Engineer: The feature of this site that catches my eye is an arginine on a target helix, a fixed positive charge beside a mostly greasy and polar surface. The target is a thioredoxin-dependent peroxiredoxin, and the binder is a 73-residue minibinder. Here are the two starting sequences.

Target: MSLQVGQPAPDFTRRSDDGRTVSLQERRGQWTVLYFYPRASSAGCSIEAQRFEAALPEFERHGAQVIGVSTDTEARQARFRDTCSLTFPLIPDSDRSLAQAYGVIGGLSGLLGMTSRATFLIDPHGTVTWIHRSANPMTHVTGALKELEAAPRTGAATS

Starting design: HLTPEELIEMYAYQYYSKVDELDEAFKNGDKKLTRKVIRQMYKIYKKVKLFPEHPLYLDVKNMIIFLYKNIMN

The predicted pose of the binder on its target:
């Protein structure tokens, strides 16, 4: 069944490339930005990850943590982290089980053995509130921030 | 007046829009549309290759090589 906005996000507990335990269920009360990227260390994926990193203070201001996922091995994710100076968790999903649960396997990326590029915004109750599916690495950060800043808060009122 | 960086970003946006179109055509098994979109991507690649120092150039080039080797023959 394809994951839709308004549905519970598939739960997971995984280890990041740097040994942190990442559990979606333990993140109740907090927002989660879960994004999938096709291949660690490609230029597009590096730009996207660096843009997420640069925006972390803004995500944190909204109570949101960024988590990255790809089918790359732990070692490749660790090199990606080092090369791009990333501080958020990177999940090596080598068996593709997390990507399958989120429905980001298939199409052209499936032919290449990779995930498609996609970002899921998950609210403090564990519900998916926004999904962005696009090959464009430049639109995911701004899209996620815009959704976090949307109607439930009026940013100007918090000056 | 677009700077060189703004210009390559514009071509990259156009390219990625075509990648999304390609993925949809490929999923649908539409071989005629798939080949048409790949040719459109090649035209955009010719513009992107004028910026060989930009990191996205290699991503675009490698995709084009893959598509022509494996789909366009």

Engineer: That arginine is R51. What does the starting design do with it, and with the surface around it?

Analyst: The binder's E9 forms a salt bridge with R51, and opposite charges suit each other there. Further along helix 1, the binder's Y13 and Y16 lie over the target loop running from S134 to M138, while D20 hydrogen-bonds to S134 and to the backbone of A135. Next come L22, D23 and F26, around the target's L108. Helix 3 of the binder covers the rest: L56 and D59 sit by A43, and F66 rests on L111 and L112. Everything we discuss, poses and binding effects alike, comes from a structure prediction model and its scoring of the interface, not from an experiment.

Engineer: Start with L22T, on helix 1. In which direction does the mutation push binding?

Analyst: Upward, in the predictions, and L22T becomes the parent. Leucine touches the target's L108 before the change, and the smaller, more polar threonine still touches it afterwards. The contact list therefore doesn't explain the gain. It shows only that this spot doesn't need a large greasy side chain to stay in touch with L108.

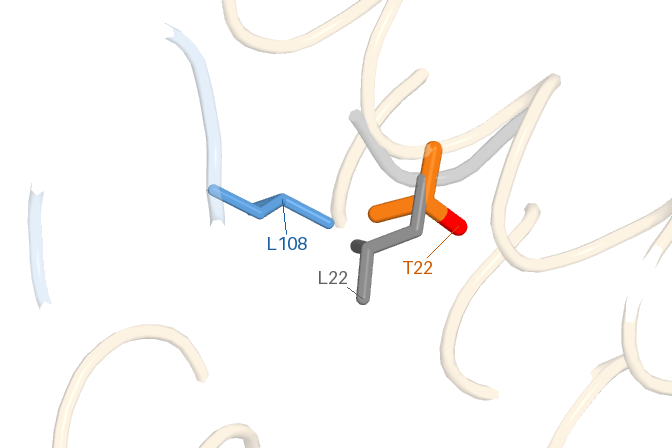
Close-up of L22T with the target's L108; the old side chain is gray, the new one orange and the target's residue blue. The close-ups each come from a single predicted structure, whose polar contacts are dashed; the discussion ignores those that don't recur across predictions.

Engineer: Next is a double mutant on helix 1, Y13I+D20Q. How does it stack up against the parent on binding?

Analyst: Behind it, by prediction, so the parent stays. In the parent, Y13 touches the target's M138 and T139; I13 touches P137 instead. D20 gives up its hydrogen bonds to S134 and the A135 backbone, and Q20 turns up beside S116, R117 and A135, bonded to the backbone of R117. The whole pose shifts, and Y16 trades A135, N136 and P137 for M114. Losing the aspartate's charge may matter, but the two mutations can't be separated here.

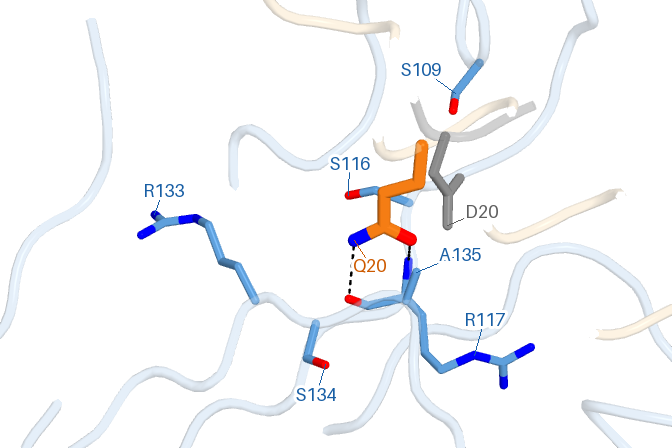
Close-up of D20Q, with the old binder laid onto the new pose, and the target's S109, S116, R117, R133, S134 and A135.

Engineer: Categorise Y13H+Y16E, both on helix 1: affinity-enhancing, affinity-reducing or affinity-neutral?

Analyst: Affinity-reducing, and the predicted drop is large. The parent is kept. Its Y13 covers M138 and T139, and its Y16 spans A135, N136, P137 and M138. For the mutant, the model settles on no placement it trusts, so there are no new contacts to read. One likely factor is that a charged glutamate is a poor stand-in for a broad aromatic ring over that loop, though the histidine changed at the same time.

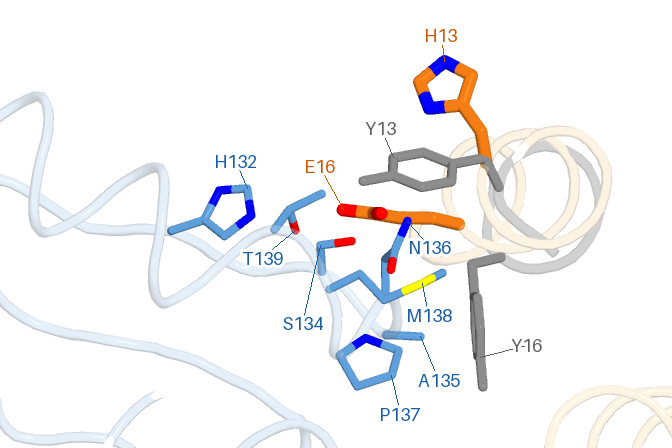
Close-up of Y13H and Y16E, with the variant laid onto the earlier design's pose, and the target's H132, S134, A135, N136, P137, M138 and T139.

Engineer: Over to helix 3 and D59E. Does this mutant bind the target less well than the parent?

Analyst: Yes, less well, according to the model, so D59 stays. Both side chains hydrogen-bond to the backbone of the target's A43 and G44, but the aspartate also nestles against A43 and the glutamate doesn't. Elsewhere, Y16 loses M138 and L56 loses I47. The charge is the same in both, so the extra length of glutamate is the probable problem.

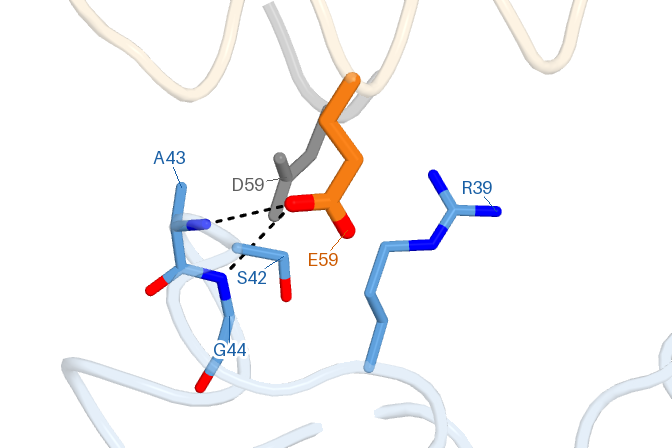
Close-up of D59E with the target's R39, S42, A43 and G44.

Engineer: Now Y13N+F66K, one mutation on helix 1 and one on helix 3. Would you expect the pair to loosen this binder's hold on the target?

Analyst: No, the pair is predicted to tighten it, and this double mutant becomes the parent. Y13's contacts with M138 and T139 give way to a hydrogen bond between N13 and the target's N136, a natural match of two polar side chains. At 66, the phenylalanine touches L111 and L112, while the lysine keeps only L112. Two other changes appear: E9 now reaches R51 and M138, which it misses in the previous parent's model, and N70 touches L111. Neither mutation can claim the gain alone.

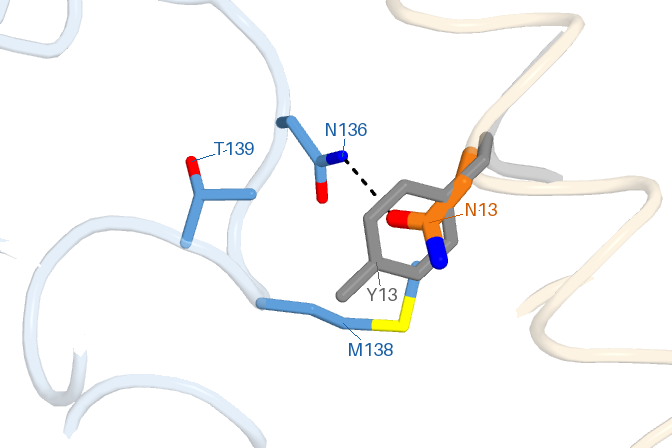
Close-up of Y13N with the target's N136, M138 and T139.

Engineer: Consider a triple mutant, T22I+D23M on helix 1 with L67P on helix 3. In which direction does it push binding?

Analyst: Downward, by prediction, and the parent is unchanged. T22 rests on L108, whereas I22 only grazes L108 and L112. D23 both touches L108 and hydrogen-bonds to its backbone; M23 keeps the touch but has no charge to offer and loses the bond. L67 contacts L108 and L112, and P67 reaches nothing steadily. K27 also loses G107, and N70 loses L111. Proline tends to disrupt helices, which may contribute, but the three mutations can't be told apart.

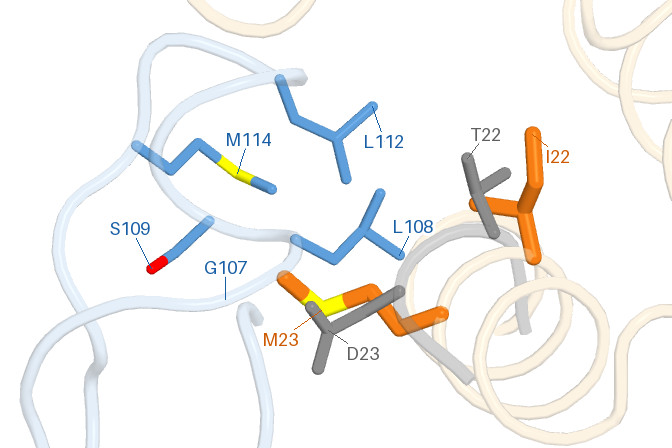
Close-up of T22I and D23M with the target's G107, L108, S109, L112 and M114.

Engineer: P55Y, at the start of helix 3, puts a big aromatic ring where there was a proline. How does that mutant stack up against the parent on binding?

Analyst: Far behind it, in the predictions, so P55 stays. This is a useful warning, because the mutation adds contacts. P55 only skims A43 and I47, while Y55 lies against A43, G44, I47, P137 and M138, and L58 picks up A43. On helix 1, however, E9 loses both R51 and M138, and D20 loses its hydrogen bond to S134. The bulky ring probably costs more in polar contacts than it earns in greasy ones.

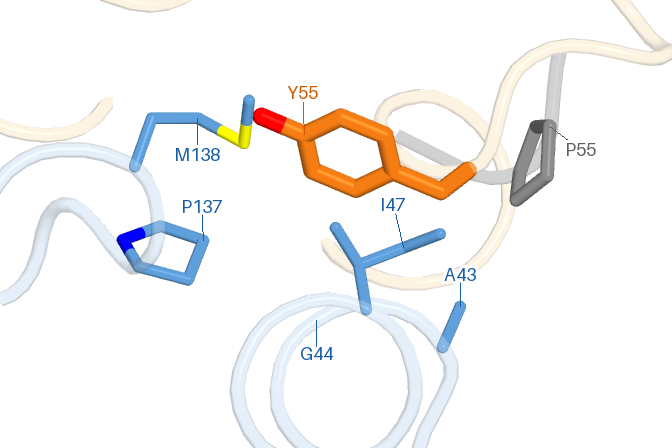
Close-up of P55Y with the target's A43, G44, I47, P137 and M138.

Engineer: Categorise E6Q+Y15F+N62E, the first two on helix 1 and the last on helix 3: affinity-enhancing, affinity-reducing or affinity-neutral?

Analyst: Affinity-enhancing, as modelled, and the triple mutant becomes the parent. Positions 6 and 15 have no steady contact with the target before or after. N62 has none either, but E62 forms a salt bridge with the target's R39, negative against positive. N70 also gains L112. The new charge pair is the most visible candidate for the gain, yet no mutant here tests N62E alone.

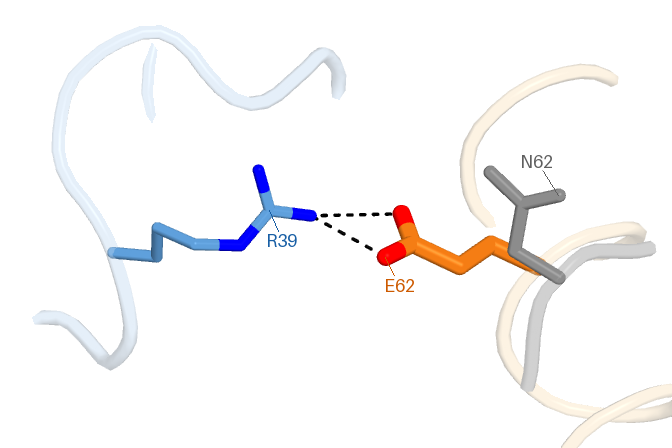
Close-up of N62E with the target's R39.

Engineer: A12G+D59A trims one side chain on each of helices 1 and 3. Does this mutant bind the target less well than the parent?

Analyst: No, about as well, by prediction; with no gain to carry forward, the parent stays. A12 and G12 both just brush M138. D59 touches A43 and G44 and hydrogen-bonds to the G44 backbone, whereas A59 touches only A43. Y16 also loses M138, E62 loses R39 and K66 loses L112, while L58 gains A43. On contacts alone one would expect a drop, so the level result is unexplained. It does caution against calling D59's hydrogen bond indispensable.

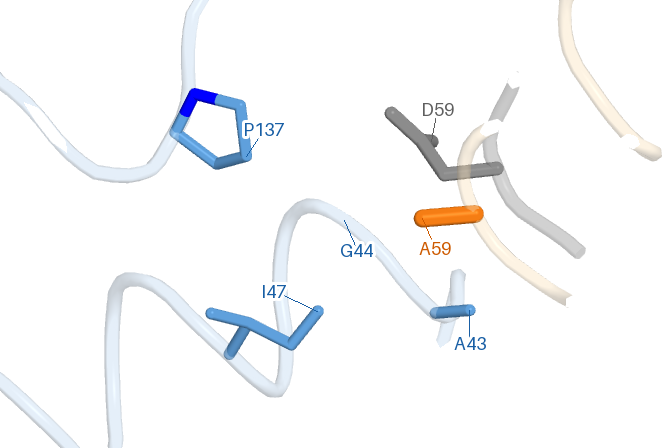
Close-up of D59A with the target's A43, G44, I47 and P137.

Engineer: Y16I, back on helix 1, is a single mutation from aromatic to aliphatic. Would you expect it to loosen this binder's hold on the target?

Analyst: Yes, the predicted loosening is large, and the parent keeps Y16. The tyrosine spans A135, N136, P137 and M138; the isoleucine touches R39 instead, in a shifted pose. E9 loses R51 and M138, and N13 loses its bond to N136. V19 and D23 find S109, with D23 bonding to both its side chain and its backbone, but that doesn't make up the difference. Isoleucine is greasy too, so the likely loss is the tyrosine's larger, aromatic surface.

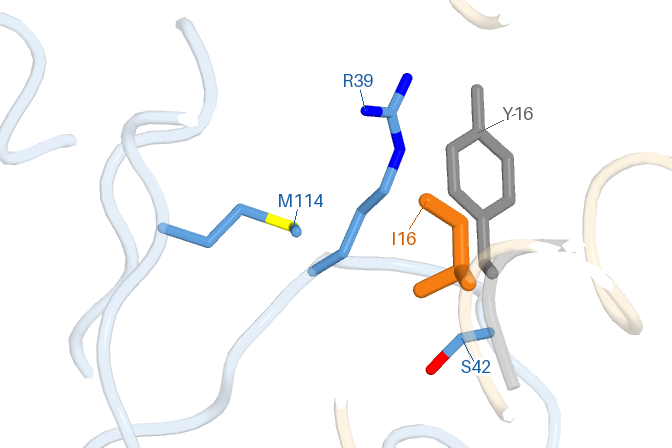
Close-up of Y16I, with the old binder laid onto the new pose, and the target's R39, S42 and M114.

Engineer: N13Y puts the original tyrosine back at position 13, now on its own. In which direction does it push binding?

Analyst: Sharply downward, in the predictions, so N13 remains in the parent. The asparagine's hydrogen bond to N136 disappears, and Y13 returns to M138 and T139. In this background, the polar match with N136 seems worth more than the extra aromatic contact. This mutant isolates position 13, which the earlier double mutant couldn't do.

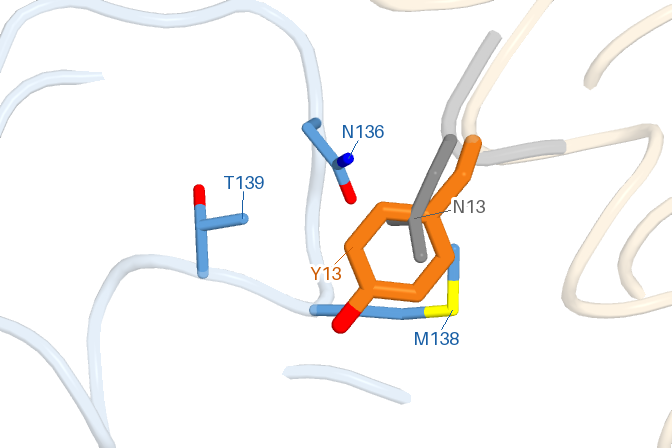
Close-up of N13Y with the target's N136, M138 and T139.

Engineer: What about D23N+D59W, which removes an acidic residue from each of two helices? How does the double mutant stack up against the parent on binding?

Analyst: Far behind it, as predicted, and the parent holds. D23 hydrogen-bonds to the L108 backbone, and D59 does the same with G44. With both changed, the model finds no binding pose it can trust, so the new side chains have no contacts to discuss. Tryptophan is much larger than aspartate and may simply not fit beside A43 and G44, but the asparagine can't be ruled out as a cause.

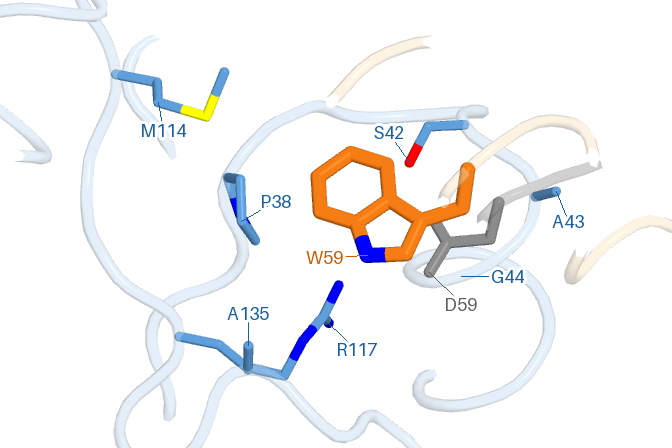
Close-up of D59W with the target's P38, S42, A43, G44, M114, R117 and A135.

Engineer: Categorise D20E on helix 1, which keeps the charge and adds length: affinity-enhancing, affinity-reducing or affinity-neutral?

Analyst: Affinity-reducing, with a large predicted drop, so D20 stays. The aspartate hydrogen-bonds to S134 and to the A135 backbone. The glutamate makes neither bond and only grazes R133 and S134. Since the charge is unchanged, the added length is the probable culprit.

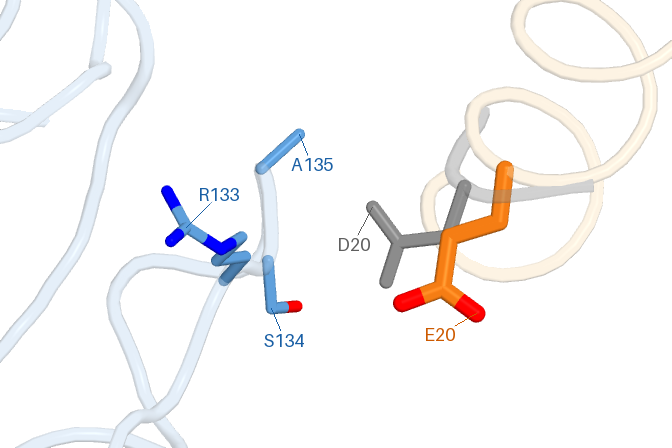
Close-up of D20E with the target's R133, S134 and A135.

Engineer: And D20Q alone, longer and uncharged? Does that mutant bind the target less well than the parent?

Analyst: Yes, far less well, by prediction, and the parent is unchanged. Q20 has no steady contact with the target, so both hydrogen bonds are gone. L67 gains L112, which doesn't compensate. Glutamine is polar, but polarity alone evidently isn't enough here; the lost charge, the added length or both could be responsible.

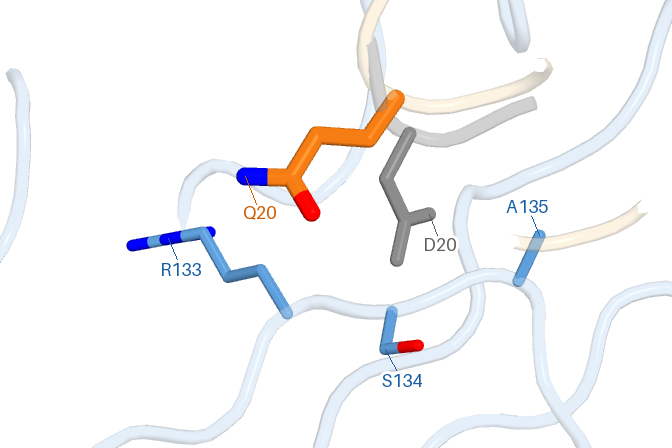
Close-up of D20Q with the target's R133, S134 and A135.

Engineer: D20T goes the other way, to a compact, uncharged side chain that can still hydrogen-bond. Would you expect it to loosen this binder's hold on the target?

Analyst: Yes, and again the predicted loss is large; the parent keeps D20. T20 makes no steady contact, so S134 and the A135 backbone lose their partner. Compactness without the negative charge doesn't rescue the position, which suggests that aspartate's charge and size both count.

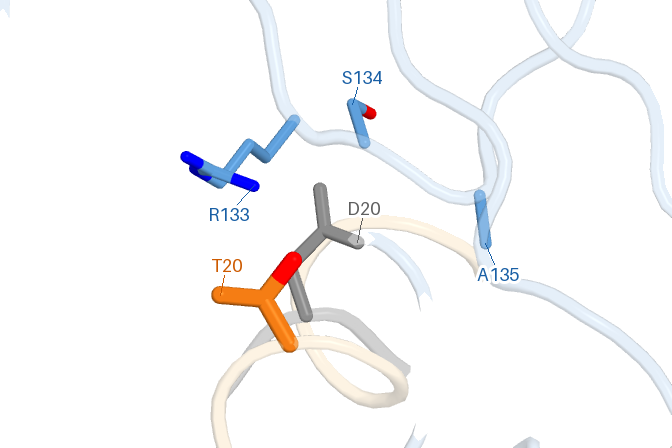
Close-up of D20T with the target's R133, S134 and A135.

Engineer: The triple mutant I8A+N13Y+K66F changes two helix 1 positions and one on helix 3. In which direction does it push binding?

Analyst: Downward, in the model's estimate, so the parent stays. I8 and A8 both lack steady target contact. N13 loses its bond to N136, and Y13 touches M138. K66 sits near R39, a like charge, and touches L112; F66 touches L111 and L112. Meanwhile E9 loses R51 and M138, and Y16 loses M138. The drop fits what N13Y does alone, though it is less severe here, and the contacts don't say why.

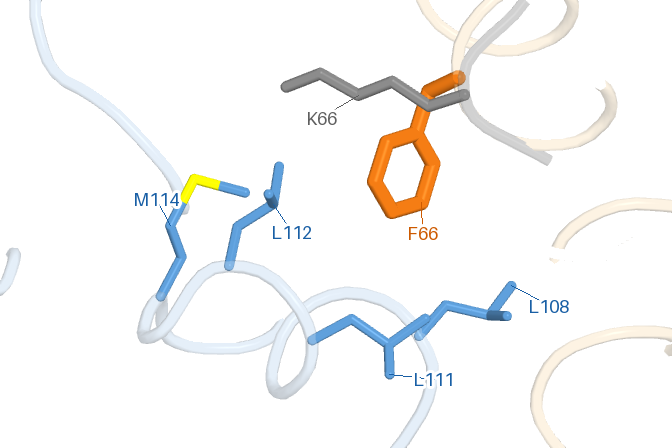
Close-up of K66F with the target's L108, L111, L112 and M114.

Engineer: L58S+K66L stays within helix 3. How does this mutant stack up against the parent on binding?

Analyst: Roughly level, by prediction, so it isn't carried forward. Position 58 just brushes A43 with either side chain. K66 and L66 both touch L112, and the leucine also removes a positive charge from the neighborhood of R39. That relief might be expected to help, but no net benefit shows for the pair.

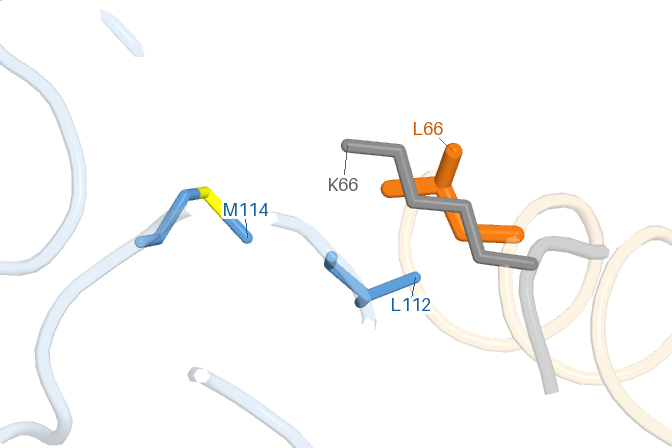
Close-up of K66L with the target's L112 and M114.

Engineer: Categorise T22V+K66F+N70H, one mutation on helix 1 and two on helix 3: affinity-enhancing, affinity-reducing or affinity-neutral?

Analyst: Affinity-reducing, with a large predicted drop, and the parent remains. T22 sits against L108, and V22 only skims it. F66 covers L108, L111 and L112, more than K66 does with L112 alone. N70 touches L111 and L112, while H70 hardly reaches L112. D23 loses its packing against L108, and I71 swaps L111 for L108. The added aromatic contact doesn't save the mutant, but no single mutation can be blamed.

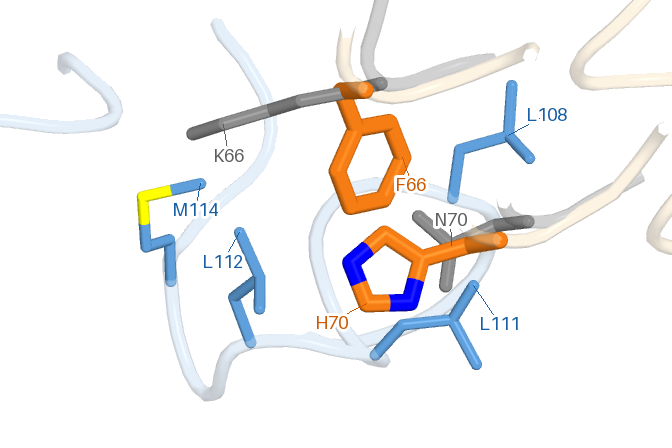
Close-up of K66F and N70H with the target's L108, L111, L112 and M114.

Engineer: D20Q+D23E alters two acidic positions on helix 1. Does this mutant bind the target less well than the parent?

Analyst: Yes, less well, as predicted, so both aspartates stay. Q20 again has no steady contact. E23 still touches L108 but loses the hydrogen bond to its backbone, perhaps because it is longer. K27 loses G107, and L67 gains L112. The drop is smaller than for D20Q alone, which the contacts don't explain.

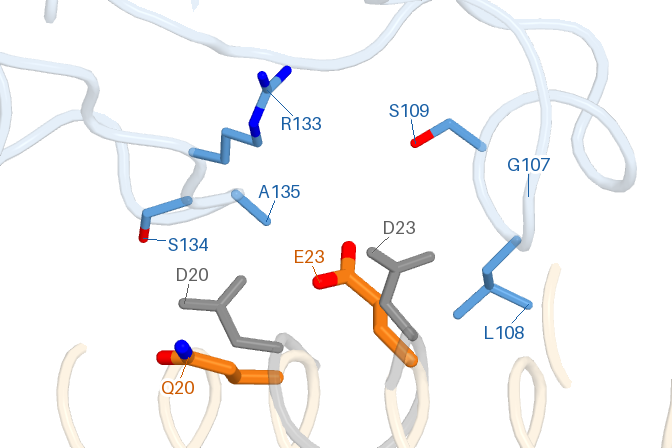
Close-up of D20Q and D23E with the target's G107, L108, S109, R133, S134 and A135.

Engineer: So which design is the overall best, and how does it compare with the start?

Analyst: The best is the parent as it now stands: the starting design with L22T, Y13N+F66K and E6Q+Y15F+N62E. It is predicted to bind far better than the start, with a confidently modelled interface. Whether it really binds is unknown.

Final design: HLTPEQLIEMYANQFYSKVDETDEAFKNGDKKLTRKVIRQMYKIYKKVKLFPEHPLYLDVKEMIIKLYKNIMN

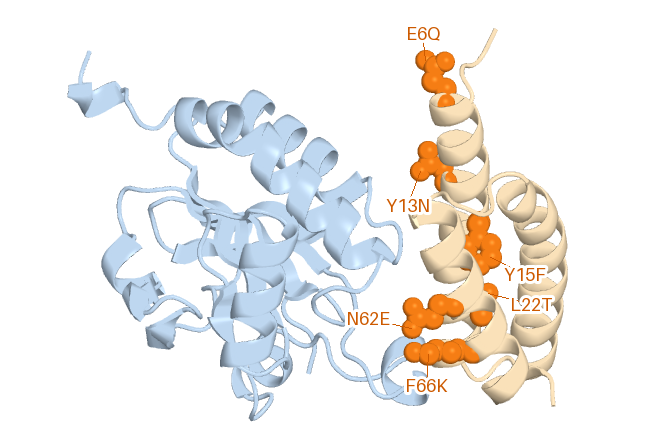
The whole final complex, with the target pale blue, the binder pale orange and the side chains that differ from the start shown as orange spheres.

Engineer: What, then, does this target want from a binder?

Analyst: The predictions favor helix 1 as the core. Position 20 is the clearest case: aspartate, for S134 and the A135 backbone, since glutamate, glutamine and threonine each fail badly alone. Position 16 wants tyrosine over A135 to M138; isoleucine alone is far worse, and glutamate fails in company. Position 13 favors asparagine, facing N136, over tyrosine. Position 22 prefers threonine to leucine beside L108; isoleucine and valine appear only in losing groups. Keep aspartate at 23 for the L108 backbone, though no mutant tests it alone, and glutamate at 9 for R51, which is never mutated.

Engineer: And helix 3?

Analyst: The evidence there is softer. At 59, aspartate beats glutamate beside A43 and G44, yet alanine holds level alongside A12G, so compactness looks safer to insist on than the hydrogen bond. Keep proline at 55, because tyrosine there is far worse. Glutamate at 62 is a reasonable partner for R39, but its benefit is never isolated, and the level A12G+D59A mutant loses that salt bridge. At 66, lysine arrives in a winning pair and leucine in a level one, while phenylalanine appears only in losing groups. Above all, avoid trading the well-placed polar contacts for bulk: several mutants touch more greasy surface and are still predicted to bind worse.